Student: The target is a YbaB/EbfC family nucleoid-associated protein from Amycolatopsis magusensis: MPDEHRIARTYTELGRAMRSIRISEADPSGAVRITVDAQGKLIDVVTTGLLARLPPEHVGEVVLDCVRRAQARIPGEVSALAKRIMGGDDAEHIATTLRGWFPDAPG

The starting binder is a nanobody: QVQLVESGGGLVQVGGSLRLSCVVSGSFLPGYVMGWYRQAPGKRREMVADIVGDDFTFYAGSVKGRFTISRDNAKKTSYLQMNNVKPEDTGVYYCRLSSGKSYWGQGTQVTVSS

This is the structural model for those sequences.
């Protein structure tokens, strides 16, 4: 079954490539920048001296907003990667798979 | 040919835990996507979880944080750990293996009771 072997190799490639996805978001003031991976795990947080200008009770809210915005970009980044790896003859299959993974993502 | 056999279903109380297993017999490629779907009476079959490669996972929003999918390629097996189950988790759970063509198990019943 050539199609099954090709698609299986392609999913292996997709899995490997998703490990390299890094998505960063910063707050508007430039006090905080966060980075998430393709599974939404927080992998880096960078602060600047501008953090001192934020009320301490608001810092958590600022970080969470950055995390949520970064995580919201995951479907688009995974979809773009998947389409680059599995285009052509496999396009309908990958579109169906992505709809299952990201049912609320814009088309 | 490829056959999938689910096990581990049954009756579980609200807030309890259950572990489902799916063993693949026949041809198996490590690149297959393995997944779990479920269907309640009168509803469409819905994706619960998929695993791509060794550890990239996707979950339905309704189960995220409560269910965990994993796989053991040497045993040709996927697992669904169901924790803190709710009445809405009741249904028939189907194992899925996919590489363009989908292979499905016969399903295993999970019933959540108070």
């Amino acid at each position: 079954m050539p199609d099954e072997h090709r698609i299986a190799r392609t999913y292996t490639e997709l899995g490997r490539a998703m490990r390299s996805i890094r998505i960063s978001e910063a707050d508007p003031s430039g006090a905080v920048r966060i980075t998430v991976d393709a599974q939404g795990k927080l992998i880096d947080v960078v602060t600047t001296g501008l953090l001192a200008r934020l009320p301490p009770e608001h810092v958590g809210e600022v970080v969470l907003d950055c995390v949520r915005r970064a995580q919201a970009r995951i479907p688009g980044e995974v979809s773009a990667l998947a389409k680059r790896i599995m285009g052509g003859d496999d396009a309908e299959h990958i579109a169906t798979t992505l709809r299952g993974w990201f049912p609320d993502a814009p088309g | 040919q490829v056959q999938l056999v689910e096990s581990g279903g049954g009756l579980v109380q609200v807030g309890g835990s259950l572990r489902l297993s799916c063993v693949v017999s026949g041809s198996f490629l490590p690149g297959y996507v393995m997944g779990w779907y479920r269907q309640a009476p009168g509803k469409r079959r819905e994706m619960v979880a998929d695993i791509v490669g060794d550890d990239f996972t996707f979950y339905a929003g309704s189960v995220k944080g409560r269910f965990t999918i994993s796989r053991d390629n040497a045993k040709k097996t996927s697992y669904l750990q169901m924790n803190n189950v709710k009445p809405e988790d009741t249904g028939v759970y189907y194992c899925r293996l996919s590489s363009g063509k989908s292979y499905w198990g016969q399903g295993t019943q999970v019933t959540v009771s108070s």

How does it sit?

Tutor: Every structure and binding effect here is computed, not measured. Numbering is sequential along each chain, not by an antibody scheme. The binder's CDR1 and CDR3 lie along the target helix bearing Glu4, Ala8 and Tyr11. CDR2 covers target Met18, Arg19, Gln39 and Trp101, and framework Met47 also meets Trp101.

Student: I'll name binder positions and the target residues they touch. The first round changes aspartate 54 to histidine and glycine 100 to serine. Asp54 grazes Arg19; Gly100 grazes Ile7 and His93. How does that look for binding?

Tutor: Promising: predicted binding improves, making this the incumbent, our best so far. The pose shifts, His54 brushes Thr12, and Ser100 hydrogen-bonds to Glu4 and, through backbone, His93. Binder Thr57 gains a backbone bond to Gln39. Neither substitution can be credited alone.

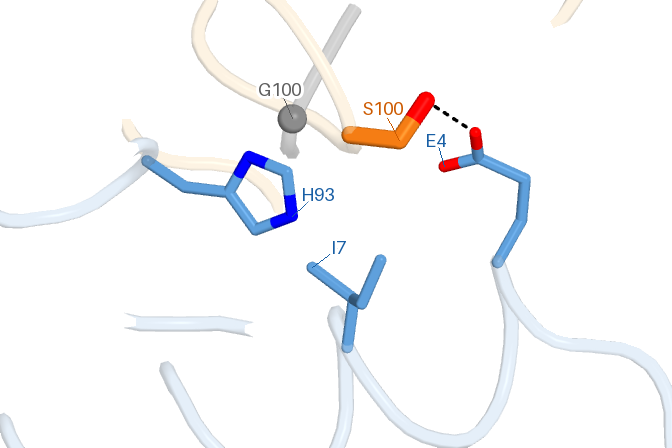
Glycine 100 to serine near target Glu4, Ile7 and His93, with old side chains gray, new ones orange and the target blue. Each close-up shows one of several predicted models, with close polar atoms joined by dashes; the description keeps to bonds found in a majority of the models.

Student: Ser99, in CDR3, lightly touches Glu4, Ile7, Tyr11 and His93. Is binding better after serine 99 to tyrosine?

Tutor: No, it's predicted to be far worse. Tyr99 bonds to Asp90 and His93, but binder Met47 and Asp50 lose packing on target Gly100 and Trp101. The ring may lever that patch apart.

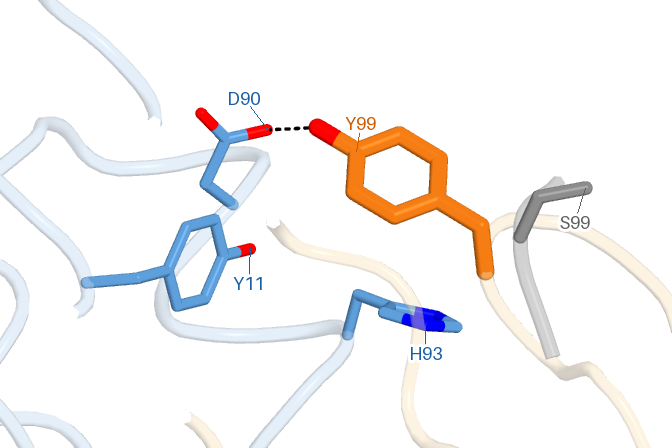
Serine 99 to tyrosine near target Tyr11, Asp90 and His93, the old binder overlaid on the new pose.

Student: In CDR2, Gly53 grazes Tyr11 and Thr12, while Phe58 packs against Gln39, Trp101 and Phe102. Does the nanobody bind better with glycine 53 to alanine and phenylalanine 58 to isoleucine?

Tutor: No, worse in the model. Ala53 rests on Thr12, but Ile58 keeps only Trp101. Losing the ring's broad face may contribute.

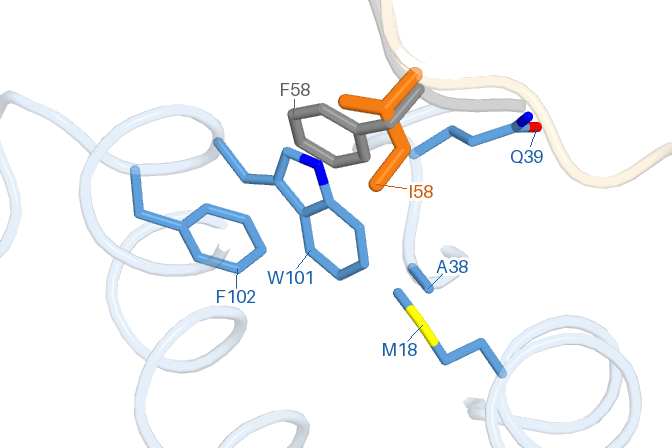
Phenylalanine 58 to isoleucine near target Gln39, Trp101 and Phe102.

Student: Gly31 skims Ala8, Tyr11 and Thr12; Val52 rests on Gly15 and Trp101. What's your estimate for glycine 31 to phenylalanine with valine 52 to glutamine?

Tutor: It likely impairs binding severely. No reliable pose emerges, so crowding at 31 or misplaced polarity at 52 are only guesses.

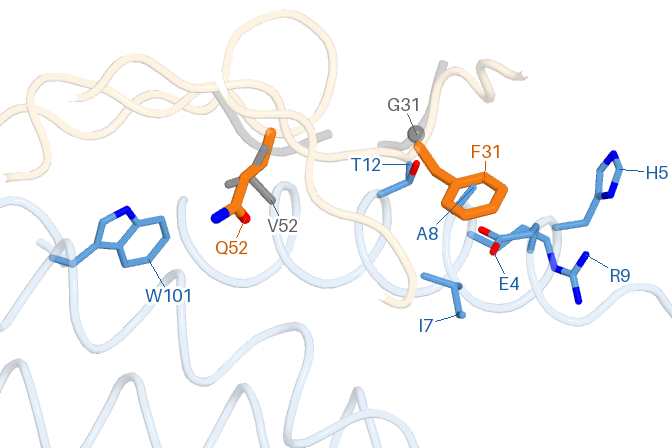
Glycine 31 to phenylalanine and valine 52 to glutamine, overlaid on the earlier pose near target Ala8, Thr12 and Trp101.

Student: Val33 packs against Tyr11, with Phe58 and Ser99 as before. Rate valine 33 to isoleucine, phenylalanine 58 to glutamate and serine 99 to tryptophan.

Tutor: Very harmful, most likely. The model cannot place this binder with confidence. A large ring at 99 is suspect again, as is charge at 58.

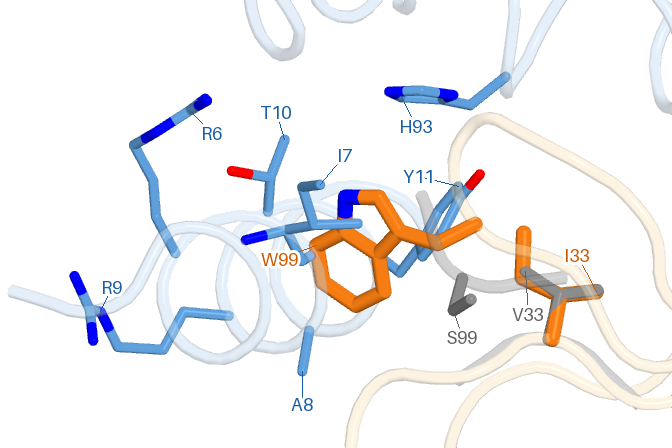
Serine 99 to tryptophan and valine 33 to isoleucine, overlaid on the earlier pose near target Ile7, Tyr11 and His93.

Student: How does glycine 53 to arginine look, at that light contact with Tyr11 and Thr12?

Tutor: Poor; predicted binding deteriorates sharply. Arg53 packs and hydrogen-bonds with Thr12, yet binder Phe56 loses Ala38. Perhaps the loop needs glycine's small size or backbone freedom.

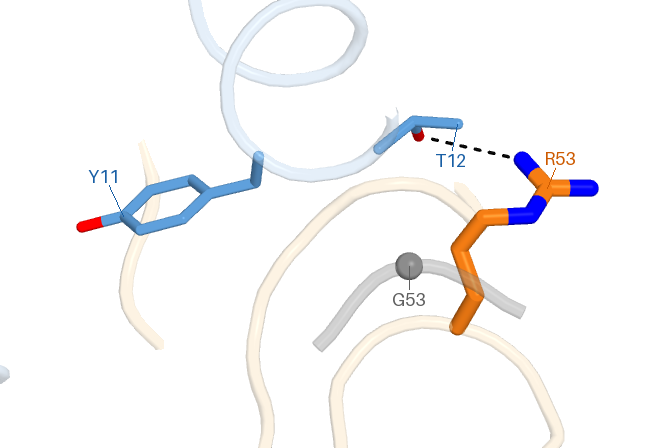
Glycine 53 to arginine beside target Tyr11 and Thr12.

Student: Pro30, in CDR1, has no consistent target contact. Is binding better after proline 30 to leucine?

Tutor: Better, the model says, and this becomes the incumbent. Leu30 only brushes Tyr11, but the pose shifts: binder Gly31 makes a backbone bond to Tyr11, and Tyr32 packs against Tyr11 and bonds to Asp90. Removing proline's constraint plausibly lets the loop resettle.

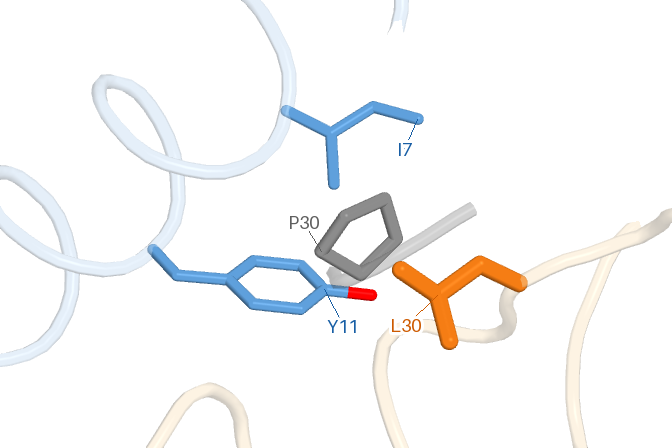
Proline 30 to leucine near target Ile7 and Tyr11, the old binder overlaid on the new pose.

Student: Leu30 and Gly53 now graze Tyr11, and Phe58 covers Gln39, Leu98, Trp101 and Phe102. Do leucine 30 to tyrosine, glycine 53 to isoleucine and phenylalanine 58 to aspartate help?

Tutor: No, predicted binding is much worse, without a dependable pose. Aspartate should suit that largely hydrophobic patch badly, though the other substitutions may share the blame.

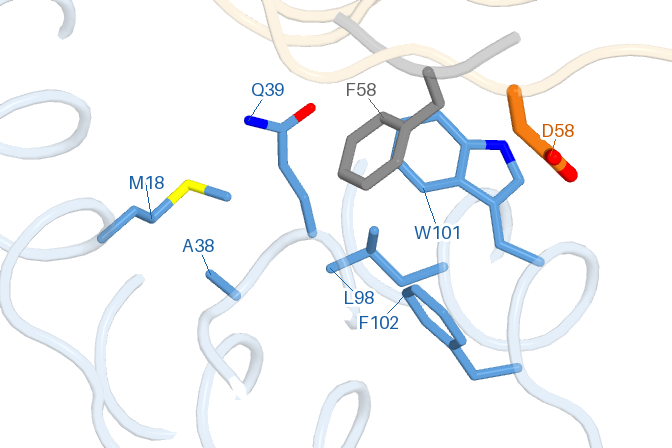
Phenylalanine 58 to aspartate near target Leu98, Trp101 and Phe102.

Student: Leu30 brushes Tyr11, Val33 now packs on Ile94 and Thr97, and Thr57 backbone-bonds to Gln39. Estimate the effect of leucine 30 to isoleucine, valine 33 to asparagine and threonine 57 to alanine.

Tutor: They likely impair binding greatly. Ala57 keeps the bond and Ile30 reaches Glu4, Ile7 and Ala8, but Asn33 makes only glancing contacts, and binder Tyr32 loses Tyr11 and Asp90. CDR1 seems to be unseated.

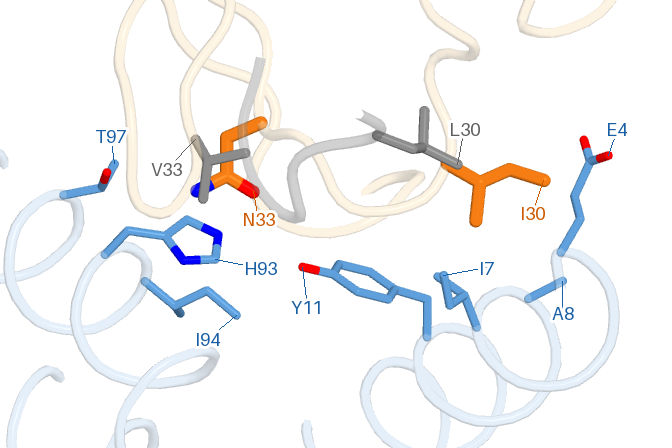
Valine 33 to asparagine and leucine 30 to isoleucine near target Ile7, Tyr11 and Ile94.

Student: The incumbent's Tyr32 nestles among Thr10, Tyr11, Met86, Asp90 and Ile94, hydrogen-bonding to Asp90. Rate tyrosine 32 to leucine.

Tutor: Neutral, most likely, so the incumbent stands. Leu32 keeps most of the packing and trades the Asp90 bond for a backbone bond to Tyr11. Hydrophobic filling appears sufficient.

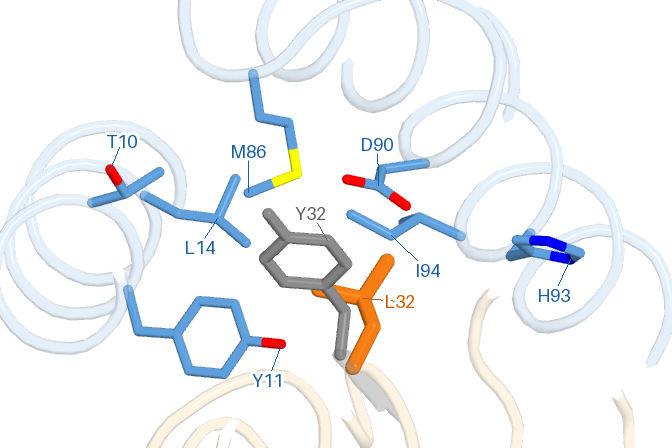
Tyrosine 32 to leucine among target Tyr11, Met86, Asp90 and Ile94.

Student: Leu29 has no lasting contact, Tyr32 sits in that pocket, and Phe56 covers Met18, Arg19, Ala38 and Gln39. How do leucine 29 to phenylalanine, tyrosine 32 to leucine and phenylalanine 56 to isoleucine look together?

Tutor: Promising: computed binding improves, and all three enter the incumbent. Phe29 reaches Ile7, Leu32 sits as in the previous round, and Ile56 exchanges Ala38 for Gly15. Since Leu32 alone was neutral, the gain probably involves 29, 56 or the combination.

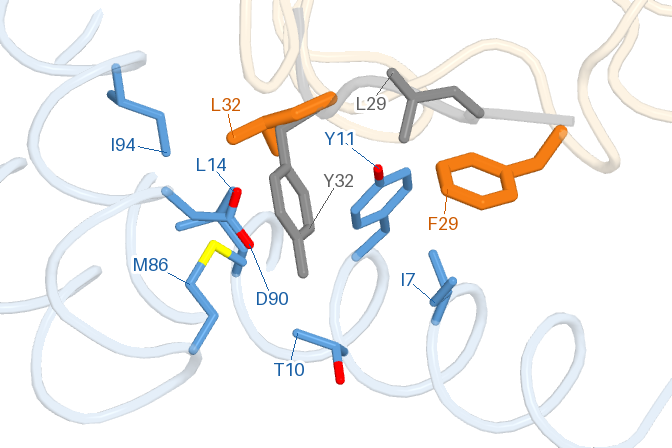
Tyrosine 32 to leucine and leucine 29 to phenylalanine near target Ile7, Tyr11 and Ile94.

Student: Tyr59 just brushes Trp101. Is binding better after tyrosine 59 to phenylalanine?

Tutor: Not better; the prediction is about unchanged, and Tyr59 stays. Phe59 brushes Trp101 too, so the hydroxyl seems unimportant.

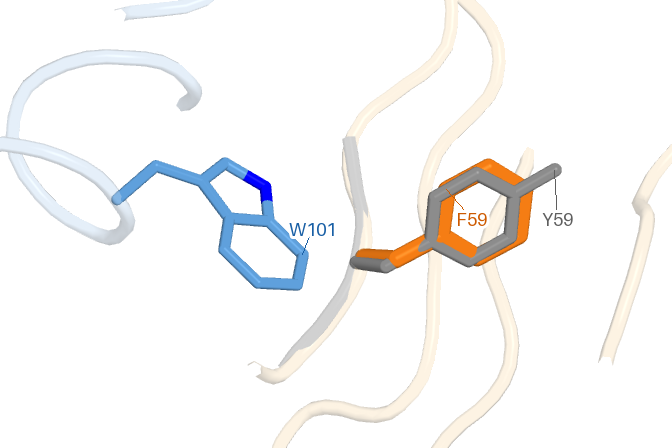
Tyrosine 59 to phenylalanine beside target Trp101.

Student: Ser100 now only grazes His93. Does the nanobody bind better with serine 100 to lysine?

Tutor: No, about the same in the model, so serine remains. Lys100 finds no steady partner and may face solvent.

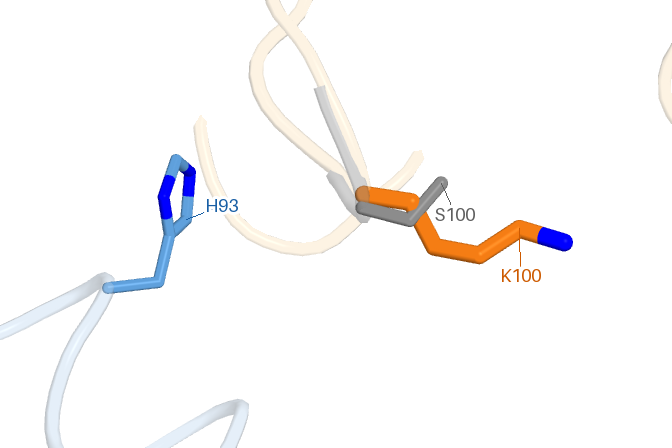
Serine 100 to lysine near target His93.

Student: Leu32 fills its pocket, while His54 now packs on Ala8, Tyr11 and Thr12, bonding to Thr12 and Ala8's backbone. What do you expect from leucine 32 to tyrosine with histidine 54 to aspartate?

Tutor: Likely a large impairment. Tyr32 bonds to Thr10 but loses Tyr11 and Asp90, and Asp54 holds only Tyr11. The two residues at 32 were interchangeable earlier, so I suspect the loss of histidine, which can both pack and hydrogen-bond.

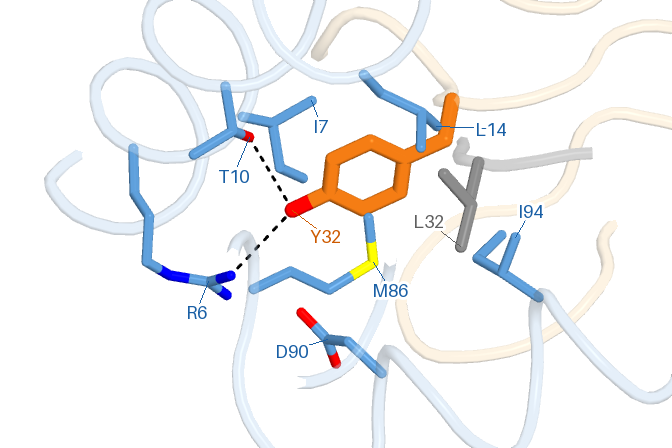
Leucine 32 to tyrosine near target Thr10, Met86 and Ile94.

Student: Gly53 grazes Tyr11, His54 grips that helix, and Phe58 covers its Trp101 patch. Rate glycine 53 to valine, histidine 54 to leucine and phenylalanine 58 to leucine.

Tutor: Harmful, most likely. Val53 gains packing on Tyr11 and Leu14, but Leu54 keeps only Tyr11, without hydrogen bonds, and Leu58 misses Leu98. The added hydrophobic contact apparently cannot cover those losses.

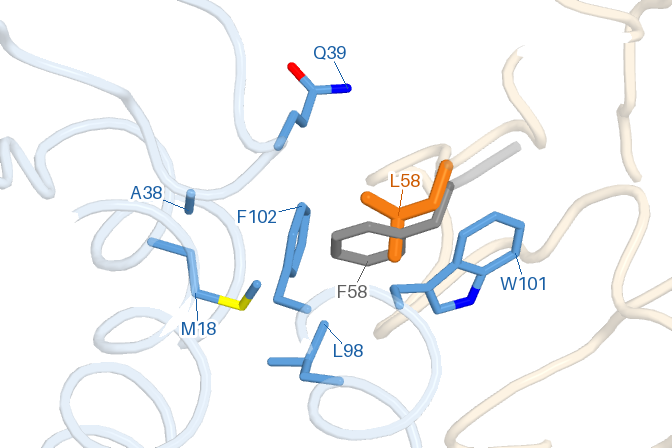
Phenylalanine 58 to leucine near target Gln39, Leu98, Trp101 and Phe102.

Student: Leu32 and Val52 both meet Ile94, and Ile56 lies on Gly15, Met18, Arg19 and Gln39. How do leucine 32 to alanine, valine 52 to methionine and isoleucine 56 to lysine look?

Tutor: Poor; predicted binding falls steeply, with no trustworthy pose. Alanine could leave a cavity, methionine could crowd, and lysine brings positive charge near target Arg19.

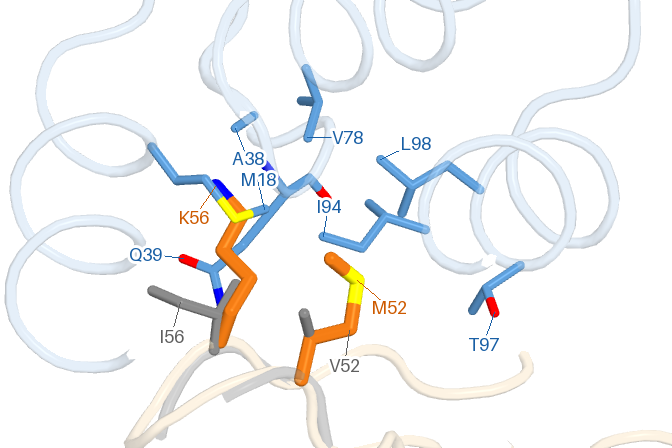
Isoleucine 56 to lysine and valine 52 to methionine, overlaid on the earlier pose near target Met18, Gln39 and Ile94.

Student: From those same contacts, is binding better after valine 52 to tyrosine and isoleucine 56 to glutamine?

Tutor: No, it's expected to be far worse, and the placement is again uncertain. Every larger residue at 52 has accompanied a lost pose, suggesting limited room, though none came alone.

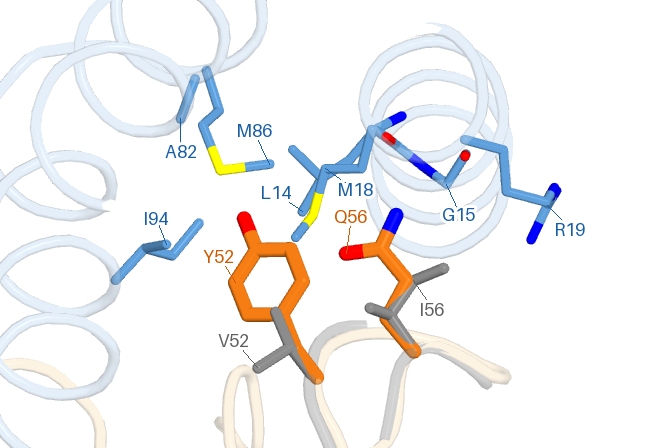
Valine 52 to tyrosine and isoleucine 56 to glutamine, overlaid on the earlier pose near target Met18, Arg19 and Ile94.

Student: Back at Ser100, grazing His93, does serine 100 to glutamate give better binding?

Tutor: No, predicted binding is about the same, and the incumbent holds. Glu100 also just brushes His93. Tolerating either charge suggests a peripheral position.

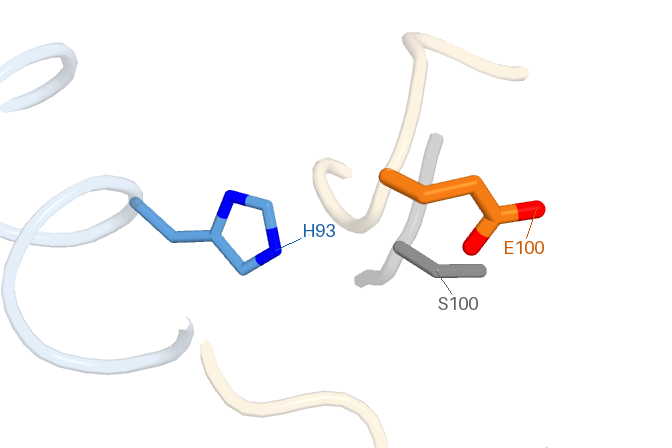
Serine 100 to glutamate near target His93.

Student: Leu32 is in its pocket, His54 on Ala8, Tyr11 and Thr12, and Ile56 by Met18. Estimate the effect of leucine 32 to tyrosine, histidine 54 to aspartate and isoleucine 56 to phenylalanine.

Tutor: They likely impair binding heavily. Tyr32 still packs and Phe56 regains Ala38, but Asp54 merely skims Tyr11 and Thr12, and binder Val52 leaves Ile94 for Met18. This again points toward His54 without isolating it.

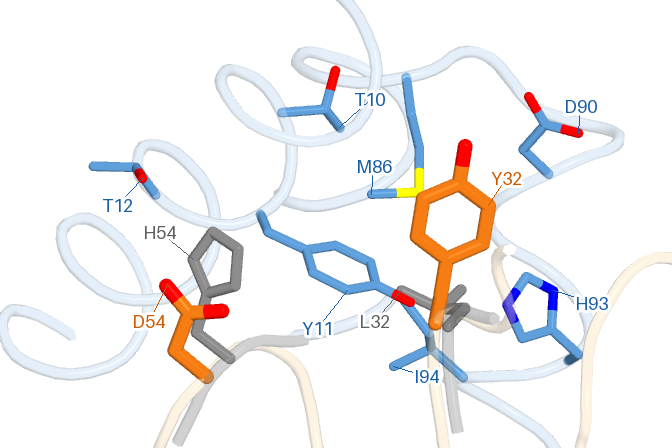
Leucine 32 to tyrosine and histidine 54 to aspartate near target Tyr11, Thr12 and Ile94.

Student: Which design is best overall?

Tutor: The incumbent from round eleven, confidently posed and predicted to bind far better than the start. It carries Phe29, Leu30, Leu32, His54, Ile56 and Ser100: QVQLVESGGGLVQVGGSLRLSCVVSGSFFLGLVMGWYRQAPGKRREMVADIVGHDITFYAGSVKGRFTISRDNAKKTSYLQMNNVKPEDTGVYYCRLSSSKSYWGQGTQVTVSS

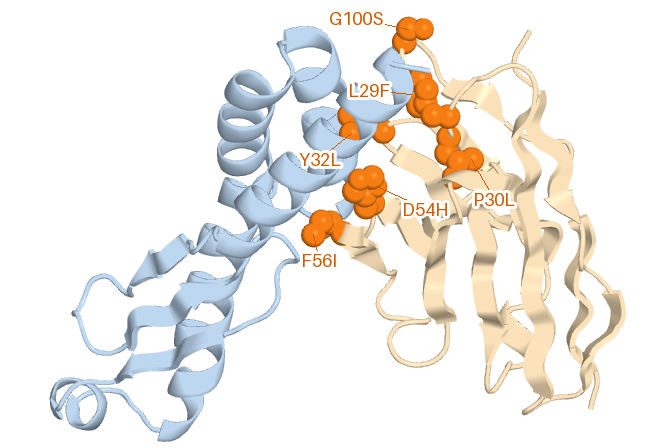
The final complex, with the target pale blue, the binder pale orange and side chains changed from the start as orange spheres.

Student: What does this target want from a binder?

Tutor: The predictions favor hydrophobic coverage held by a few polar contacts. In CDR1, that means leucine or tyrosine at 32 among target Tyr11, Met86 and Ile94, leucine over proline at 30, and possibly Phe29 against Ile7.

In CDR2, they favor His54 bonding to target Ala8 and Thr12, compact Val52 against Ile94, a hydrophobic residue at 56 over Met18, and Phe58 across Leu98, Trp101 and Phe102. Binder Met47 and Asp50 also hold Trp101, Asp55 forms a salt bridge with Arg19, and Thr57 backbone-bonds to Gln39. Binder positions 59 and 100 look tolerant.

The clearest things to avoid are bulk at binder positions 53 and 99, where even new hydrogen bonds came with much weaker predicted binding. Larger residues at 52, polar ones at 33 or 56, and acids at 54 or 58 also look unfavorable, though that evidence comes only from combined substitutions.